Editing an antibody Fv against alligator S100-A16-like protein

The target was an S100-A16-like protein from alligator: MSQVDTELEKGLLAILCTFHKYAQGKMGDLHQAAFQSLLRSELCHLLTDTEQQETVRMVFINYDADRNQNISFDEYVNLIAYILRKLCVKHGN

The starting binder was an antibody Fv: VH: QVQLLQSGAELVRPGASVTLSCKASGYTFTDHNMHWVKQTPVRGLDWIGAFLPQSGDTASNQKVKGRAILTADKSSSTAYMELRSLTSEDSAVYYCTRNEGKKGFGVWGTGTTVTVSS VL: DVLMTQTPLSLPVSLGGQASISCRSSQSLLLYNFFVRREWYLQKPGQSPKLLIYKASNRASGVPDRFSGSGSGTDFTLKISRVETEDLGVYYCFQILGTQGTFGGGTKLEIK

Folding the sequences together gives this model.
Amino acid sequence: MSQVDTELEKGLLAILCTFHKYAQGKMGDLHQAAFQSLLRSELCHLLTDTEQQETVRMVFINYDADRNQNISFDEYVNLIAYILRKLCVKHGN
Amino acid sequence: QVQLLQSGAELVRPGASVTLSCKASGYTFTDHNMHWVKQTPVRGLDWIGAFLPQSGDTASNQKVKGRAILTADKSSSTAYMELRSLTSEDSAVYYCTRNEGKKGFGVWGTGTTVTVSS
Amino acid sequence: DVLMTQTPLSLPVSLGGQASISCRSSQSLLLYNFFVRREWYLQKPGQSPKLLIYKASNRASGVPDRFSGSGSGTDFTLKISRVETEDLGVYYCFQILGTQGTFGGGTKLEIK
Repeated sequence: MSQVDTELEKGLLAILCTFHKYAQGKMGDLHQAAFQSLLRSELCHLLTDTEQQETVRMVFINYDADRNQNISFDEYVNLIAYILRKLCVKHGN
Repeated sequence: QVQLLQSGAELVRPGASVTLSCKASGYTFTDHNMHWVKQTPVRGLDWIGAFLPQSGDTASNQKVKGRAILTADKSSSTAYMELRSLTSEDSAVYYCTRNEGKKGFGVWGTGTTVTVSS
Repeated sequence: DVLMTQTPLSLPVSLGGQASISCRSSQSLLLYNFFVRREWYLQKPGQSPKLLIYKASNRASGVPDRFSGSGSGTDFTLKISRVETEDLGVYYCFQILGTQGTFGGGTKLEIK
């Protein structure tokens, strides 16, 4: 049986794979430095430098900025939803 | 033991400025964000802002933006809040409190009473 | 902008009774669910506030299991079973939305 992913399925898999590319450790959590690298490398065309800085500020205000504070997969999913809603607003959804 | 020692009571005139201090001990000052909270009998607790010691960044409540200046001296492990252009509505008890990562505000100072009177 | 509505404002309760305190954000804004940080604090007379519950349902160290928190979306609730005199004081909910923290207006727990 041949499996061909739809465009939506490819998008969801890309979101998942991107998290795992930057997540390390047994918990599968995303370290804050890796999170900043993810924003810069993977979302640089959708988020301006100012928007990236604001996103990082939201993380650091909520969490202390030491290396022991991680972003969970659930928090990453919430970020993706946040970005999708921003895109809808920008494009007159 | 972790402690936040706050400066003593302040009596100030309307229009003046005051600077409150919060000396941290028992932990590495730059490992935790410092928040400031106002308390009045009428409104209860009211979040003022946060100071991020690693970057020097801050965030503030829109009601006090531009009037509340959050700073620190890392060498003395002391956080500061300057309130400018004081009015009677700024009369309150002000707390500093240490953020505990995702676990909220686990350590609180004992508060500093500010009285603004003509 | 977003308001935190905390109810009730005053909550008389019998010793050994049950208390329930609710908080609601004024808007269900999906943009503001980016990080979910929901906490409960107790301030006893003459004392600084103390953390009871973090992440909506986790008890802070030393908090008895008669305190429980729950919540989803814009609503979260603190429940106290078997109220004792040491539980009296003012309870505050707290939430961070974006870069802005917001406390609820407080609930004074008192004996009937």

The site ran from a target helix bearing R57, M58 and I61, through the loop from N62 to Q69, to a second helix bearing N78, L79 and R85. Binder residues are marked HC (heavy chain) or LC (light chain) and numbered sequentially along each chain; unmarked residues are the target's. All structures and outcomes here were computed rather than measured. Each variant was compared with the current lead, initially the starting Fv.

The first variant was HC E100G, in CDR-H3, where the glutamate only grazed D64. In its presence, predicted binding appeared unaffected, and the edit was left behind. The glycine backbone hydrogen-bonded to Q69, and HC N99 to the I61 backbone. The glutamate had probably contributed little.

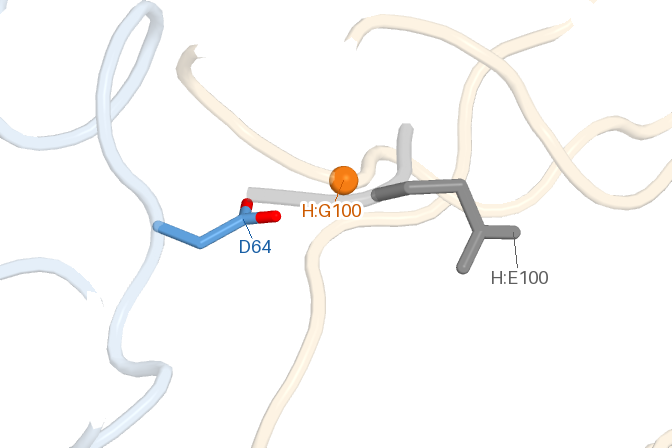
HC E100G beside D64, with the old side chain in gray, the new one in orange and target residues in blue. Here and below, any dashes link polar atoms that lie close in one sampled model; the text counts only contacts that most of the models share.

HC N99D changed the neighboring asparagine, which lay against D64 and hydrogen-bonded to it and to the N62 backbone. With the current lead as the baseline, the edit raised predicted affinity greatly and was carried forward. The pose shifted: the aspartate's backbone bonded to Y63, HC N33 reached Q69, and HC K102 settled against N62 and paired backbones with Y63. Repulsion between the new carboxylate and D64 may have nudged the loop into this arrangement.

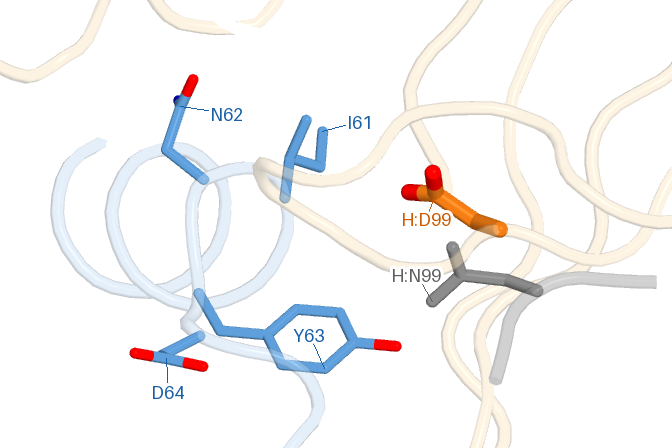
HC N99D with I61, N62, Y63 and D64.

LC T99D, in CDR-L3, replaced a threonine that hydrogen-bonded to E54 and rested against E54, R57, M58 and I61. After this edit, the binder was predicted to bind much more loosely. The aspartate formed a salt bridge with R57 and kept M58, but lost E54 and I61, and the pose moved. HC D57 already paired with R57 in the current lead, so a second acid there may have been disruptive.

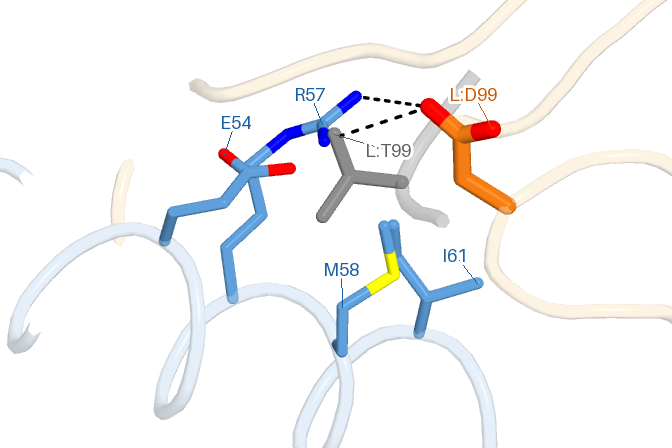
LC T99D with E54, R57, M58 and I61.

HC G101Q added a side chain to a CDR-H3 glycine that just brushed I61 and Y63. In the calculations, it appeared to compromise binding severely. No reliable complex emerged, so there were no new contacts to read. A glycine so near the target may leave little room for anything larger.

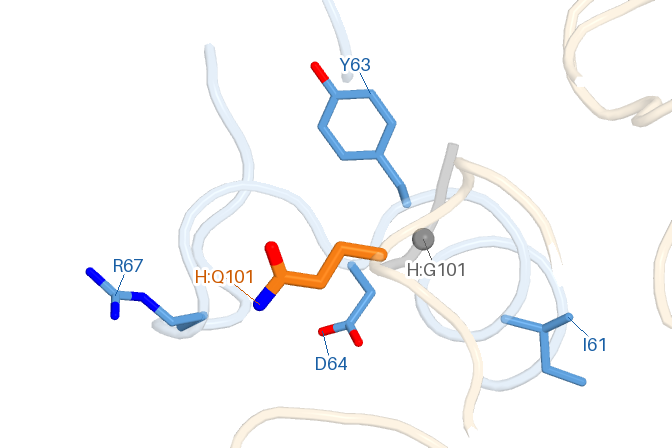
HC G101Q with I61, Y63, D64 and R67.

LC F34L, in CDR-L1, exchanged a phenylalanine that leaned on N78. Placed in the current lead, it seemed very unfavorable to modelled binding. Leucine touched both N78 and Y82, but the pose shifted, separating HC N33 from Q69 and HC K102 from N62. The flat ring may have steadied the whole Fv against this helix.

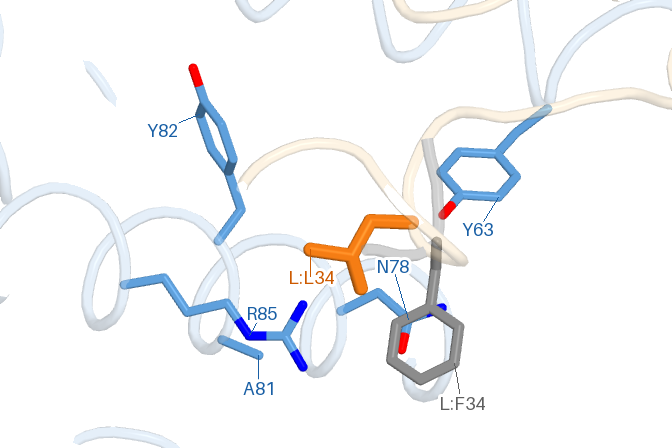
LC F34L with Y63, N78, A81, Y82 and R85.

HC G101R returned to the glycine near I61 and Y63. With arginine present, predicted binding appeared sharply diminished, and again the complex could not be placed with confidence. A positive charge might have suited nearby D64 and D66, but bulk apparently mattered more.

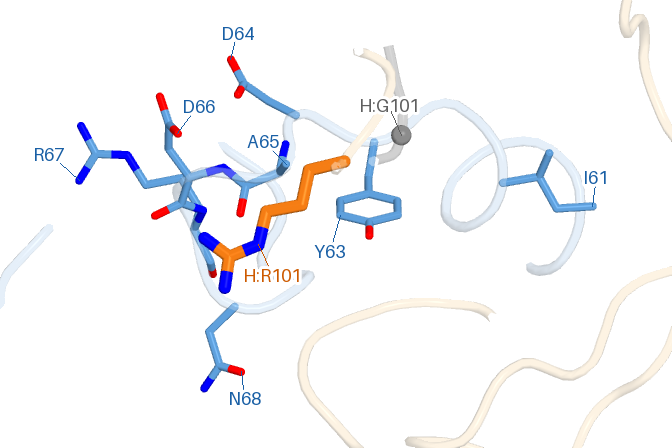
HC G101R, laid onto the earlier design's pose, with I61 and the loop from Y63 to N68.

HC K102R altered the CDR-H3 lysine that lay against N62 and shared a backbone hydrogen bond with Y63. Relative to the current lead, it lowered predicted affinity. Arginine bonded to the N62 backbone, touched D64 and formed a salt bridge with E75, but the Y63 bond was gone. An exposed ion pair was perhaps a poor trade for close backbone pairing.

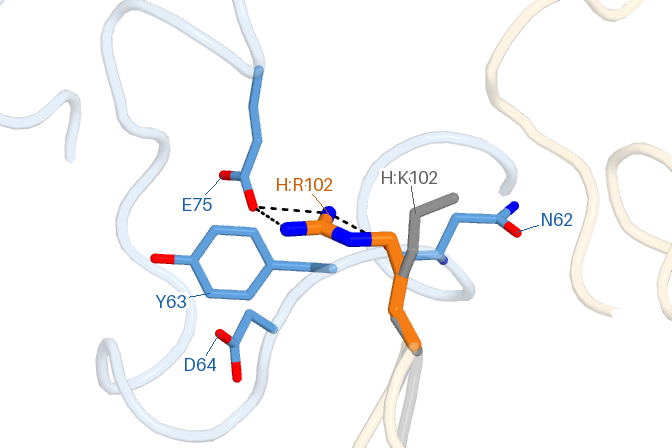
HC K102R with N62, Y63, D64 and E75.

HC D57L, in CDR-H2, replaced the aspartate that lay against R57 and formed a salt bridge with it. After this edit, the binder was expected to bind tighter, and the current lead became HC N99D + HC D57L. Leucine nestled against Q53, V56 and R57, while HC S55 gained hydrogen bonds to Q32. Covering valine and the nonpolar stems of glutamine and arginine likely repaid the lost salt bridge.

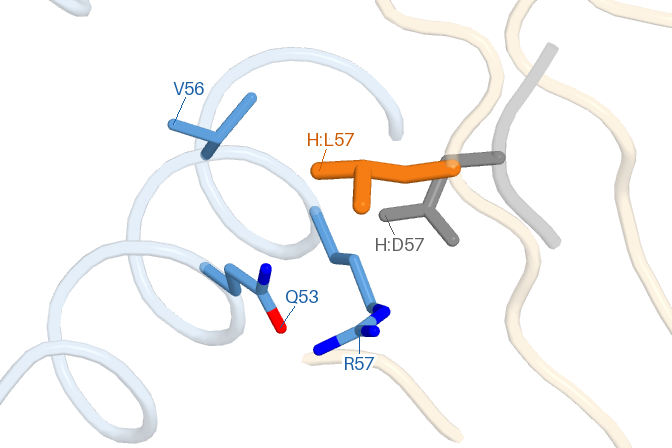
HC D57L with Q53, V56 and R57.

LC T99D was then tried in this new background, where the threonine still bonded to E54 and touched R57, M58 and I61. By the calculations, it appeared neutral for binding, and it was not kept. The aspartate contacted only R57, again through a salt bridge. With HC D57 gone, the two acids no longer competed, which may explain why the same edit fared differently.

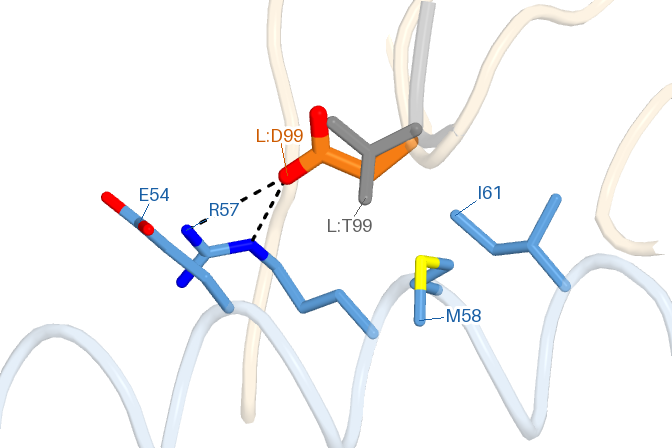
LC T99D in the HC D57L background, with E54, R57, M58 and I61.

LC V36T changed a CDR-L1 valine that made only glancing contact with N62. It seemed inconsequential for predicted binding, and the current lead stood. Threonine, similar in size and branching, skimmed N62 in the same way, and its hydroxyl apparently found no partner on the target.

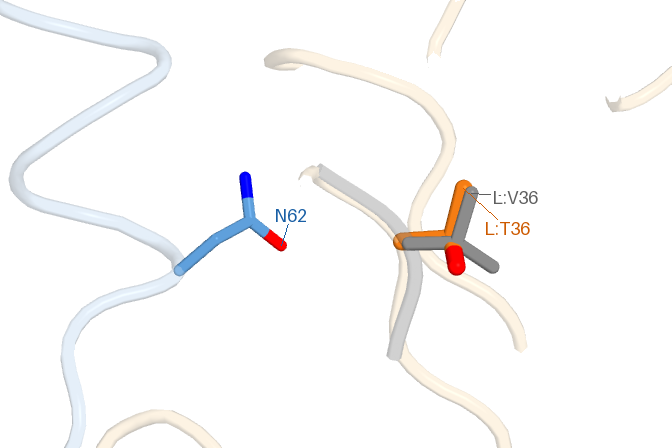
LC V36T beside N62.

LC F35M replaced a CDR-L1 phenylalanine set among M58, V59, N62, N78, L79 and Y82. In its presence, modelled binding appeared greatly diminished. Methionine reached only M58 and Y82, and the salt bridge from LC K55 to D64 disappeared. A slender, flexible chain probably could not fill the space between the helices as the ring had.

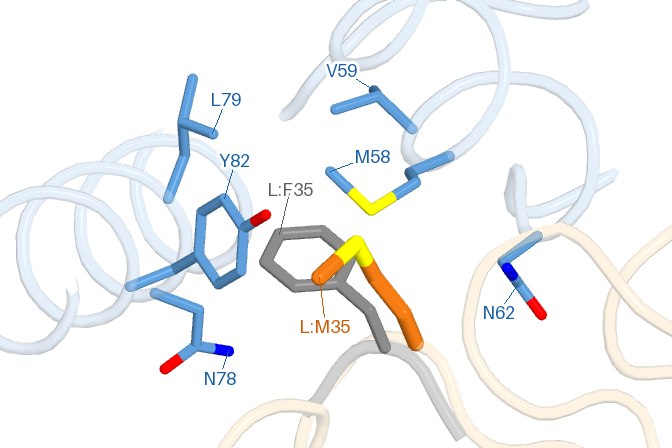
LC F35M with M58, V59, N62, N78, L79 and Y82.

HC N33L, in CDR-H1, exchanged an asparagine that hydrogen-bonded to Q69 and the F60 backbone. Against the current lead, it lowered predicted affinity steeply, and the model yielded no trustworthy complex. Leucine is close in size, but its side chain cannot hydrogen-bond, so it would likely leave those polar groups unsatisfied.

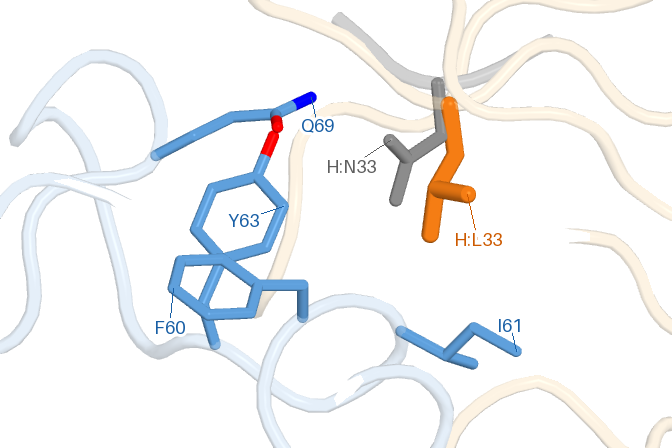
HC N33L, laid onto the earlier design's pose, with F60, I61, Y63 and Q69.

HC G101N put a shorter polar side chain on the glycine bordering I61 and Y63. After this edit, the binder was expected to bind far more loosely. Asparagine only skimmed Y63, D64, A65 and Q69, while HC K102 lost its backbone bond to Y63. Even a modest side chain seemed to disturb the fit of CDR-H3.

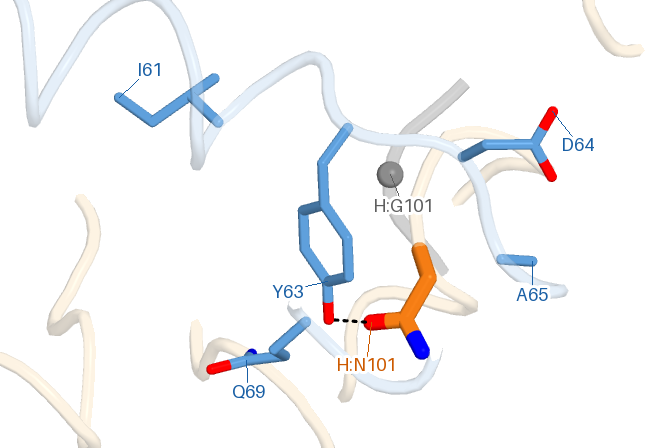
HC G101N with I61, Y63, D64, A65 and Q69.

LC I96L, in CDR-L3, swapped an isoleucine resting on I61 for its isomer. In the models, it appeared to compromise binding. Leucine still met I61, but the surroundings rearranged: HC H35 took up contact with I61, HC L52 left it, and HC L57 lost Q53. The branch position may have mattered, though these mixed changes gave no clear explanation.

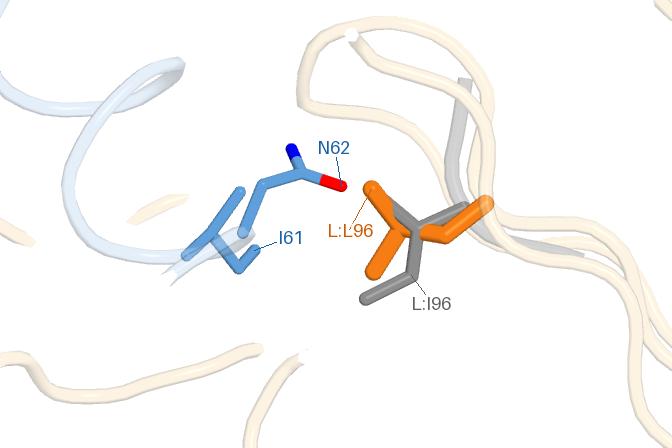
LC I96L with I61 and N62.

LC R37K changed an arginine that lay against N62 and hydrogen-bonded to the I61 backbone. In the current lead, it seemed strongly unfavorable to predicted binding. Lysine kept the N62 contact but not the hydrogen bond, and HC K102 came away from N62 and D64. The charge was unchanged, so the reach and bonding geometry of the guanidinium group were probably what counted.

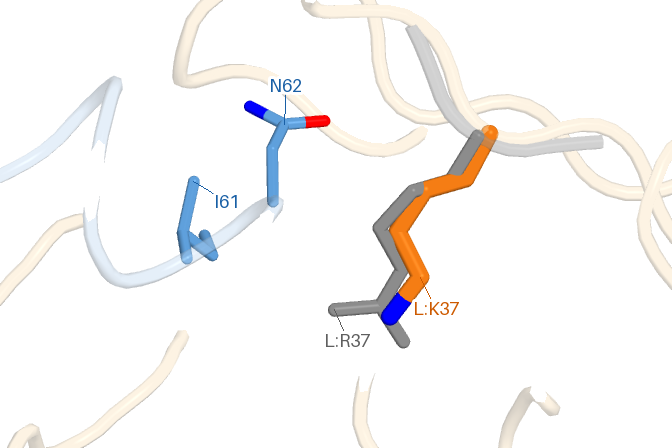
LC R37K with I61 and N62.

LC L31Y enlarged a CDR-L1 leucine that lightly touched Y82, R85 and V89. With tyrosine present, computed binding appeared unaffected, and the edit was not adopted. The ring lay against K86 and V89, while backbone hydrogen bonds from LC L30 to R85 and HC D31 to Q69 were lost. Gains and losses at the rim may have cancelled.

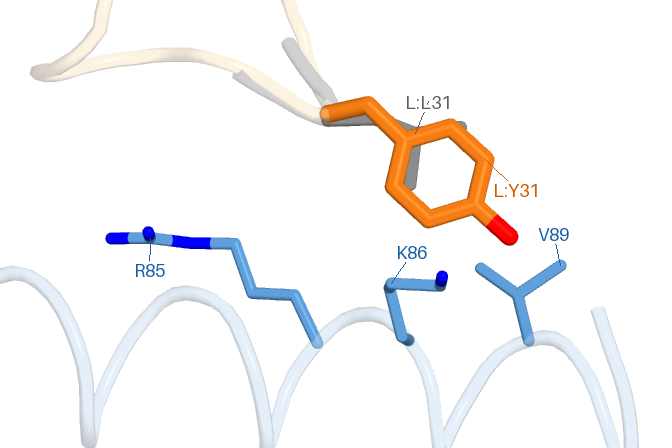
LC L31Y with R85, K86 and V89.

HC G101L placed a nonpolar side chain on the glycine next to I61 and Y63. Compared with the current lead, it lowered predicted affinity substantially. Leucine touched R67, but HC K102 lost its backbone bond to Y63, and HC S55 its bonds to Q32. Since polar, charged and nonpolar replacements all fared badly, glycine's small size or backbone freedom was the likely requirement.

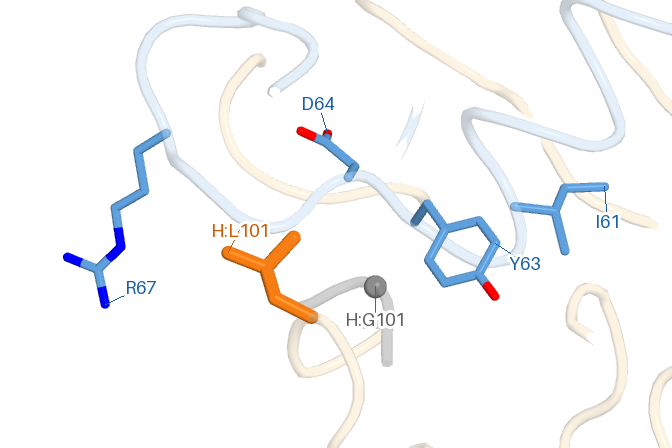
HC G101L with I61, Y63, D64 and R67.

The best design overall was HC N99D + HC D57L, predicted to bind far better than the starting Fv, although confidence in its modelled interface was only moderate.

Its sequence was: VH: QVQLLQSGAELVRPGASVTLSCKASGYTFTDHNMHWVKQTPVRGLDWIGAFLPQSGLTASNQKVKGRAILTADKSSSTAYMELRSLTSEDSAVYYCTRDEGKKGFGVWGTGTTVTVSS VL: DVLMTQTPLSLPVSLGGQASISCRSSQSLLLYNFFVRREWYLQKPGQSPKLLIYKASNRASGVPDRFSGSGSGTDFTLKISRVETEDLGVYYCFQILGTQGTFGGGTKLEIK

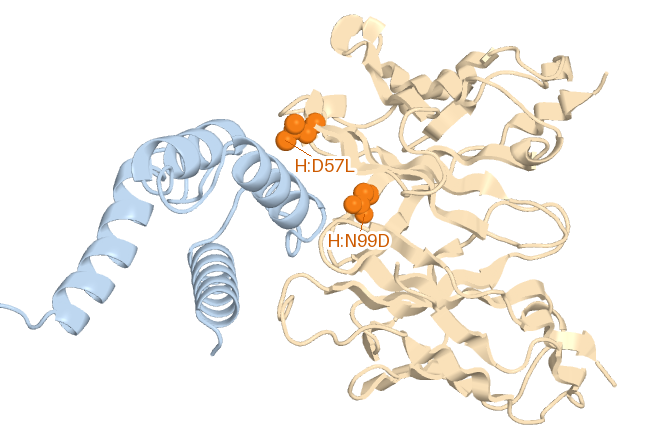
The final complex, with the target in pale blue, the binder in pale orange and the side chains that differ from the start as orange spheres.

Along the target's stretch from F60 to Q69, the predictions favored a close fit rich in backbone hydrogen bonds: aspartate at HC 99, glycine at HC 101, lysine at HC 102, asparagine at HC 33 and arginine at LC 37. On the helices they favored well-shaped nonpolar side chains, with phenylalanine at LC 35 between M58 and Y82, phenylalanine at LC 34 against N78, isoleucine at LC 96 on I61, and leucine at HC 57 over V56 and R57. HC 100, LC 31 and LC 36 each tolerated the one edit tried, and threonine was the safer choice at LC 99.

The predictions argued against adding a side chain at HC 101, giving up either aromatic ring, or removing the polar group at HC 33. They also discouraged treating conservative swaps as harmless or pursuing salt bridges for their own sake, since new ones to R57 and E75 brought no predicted gain.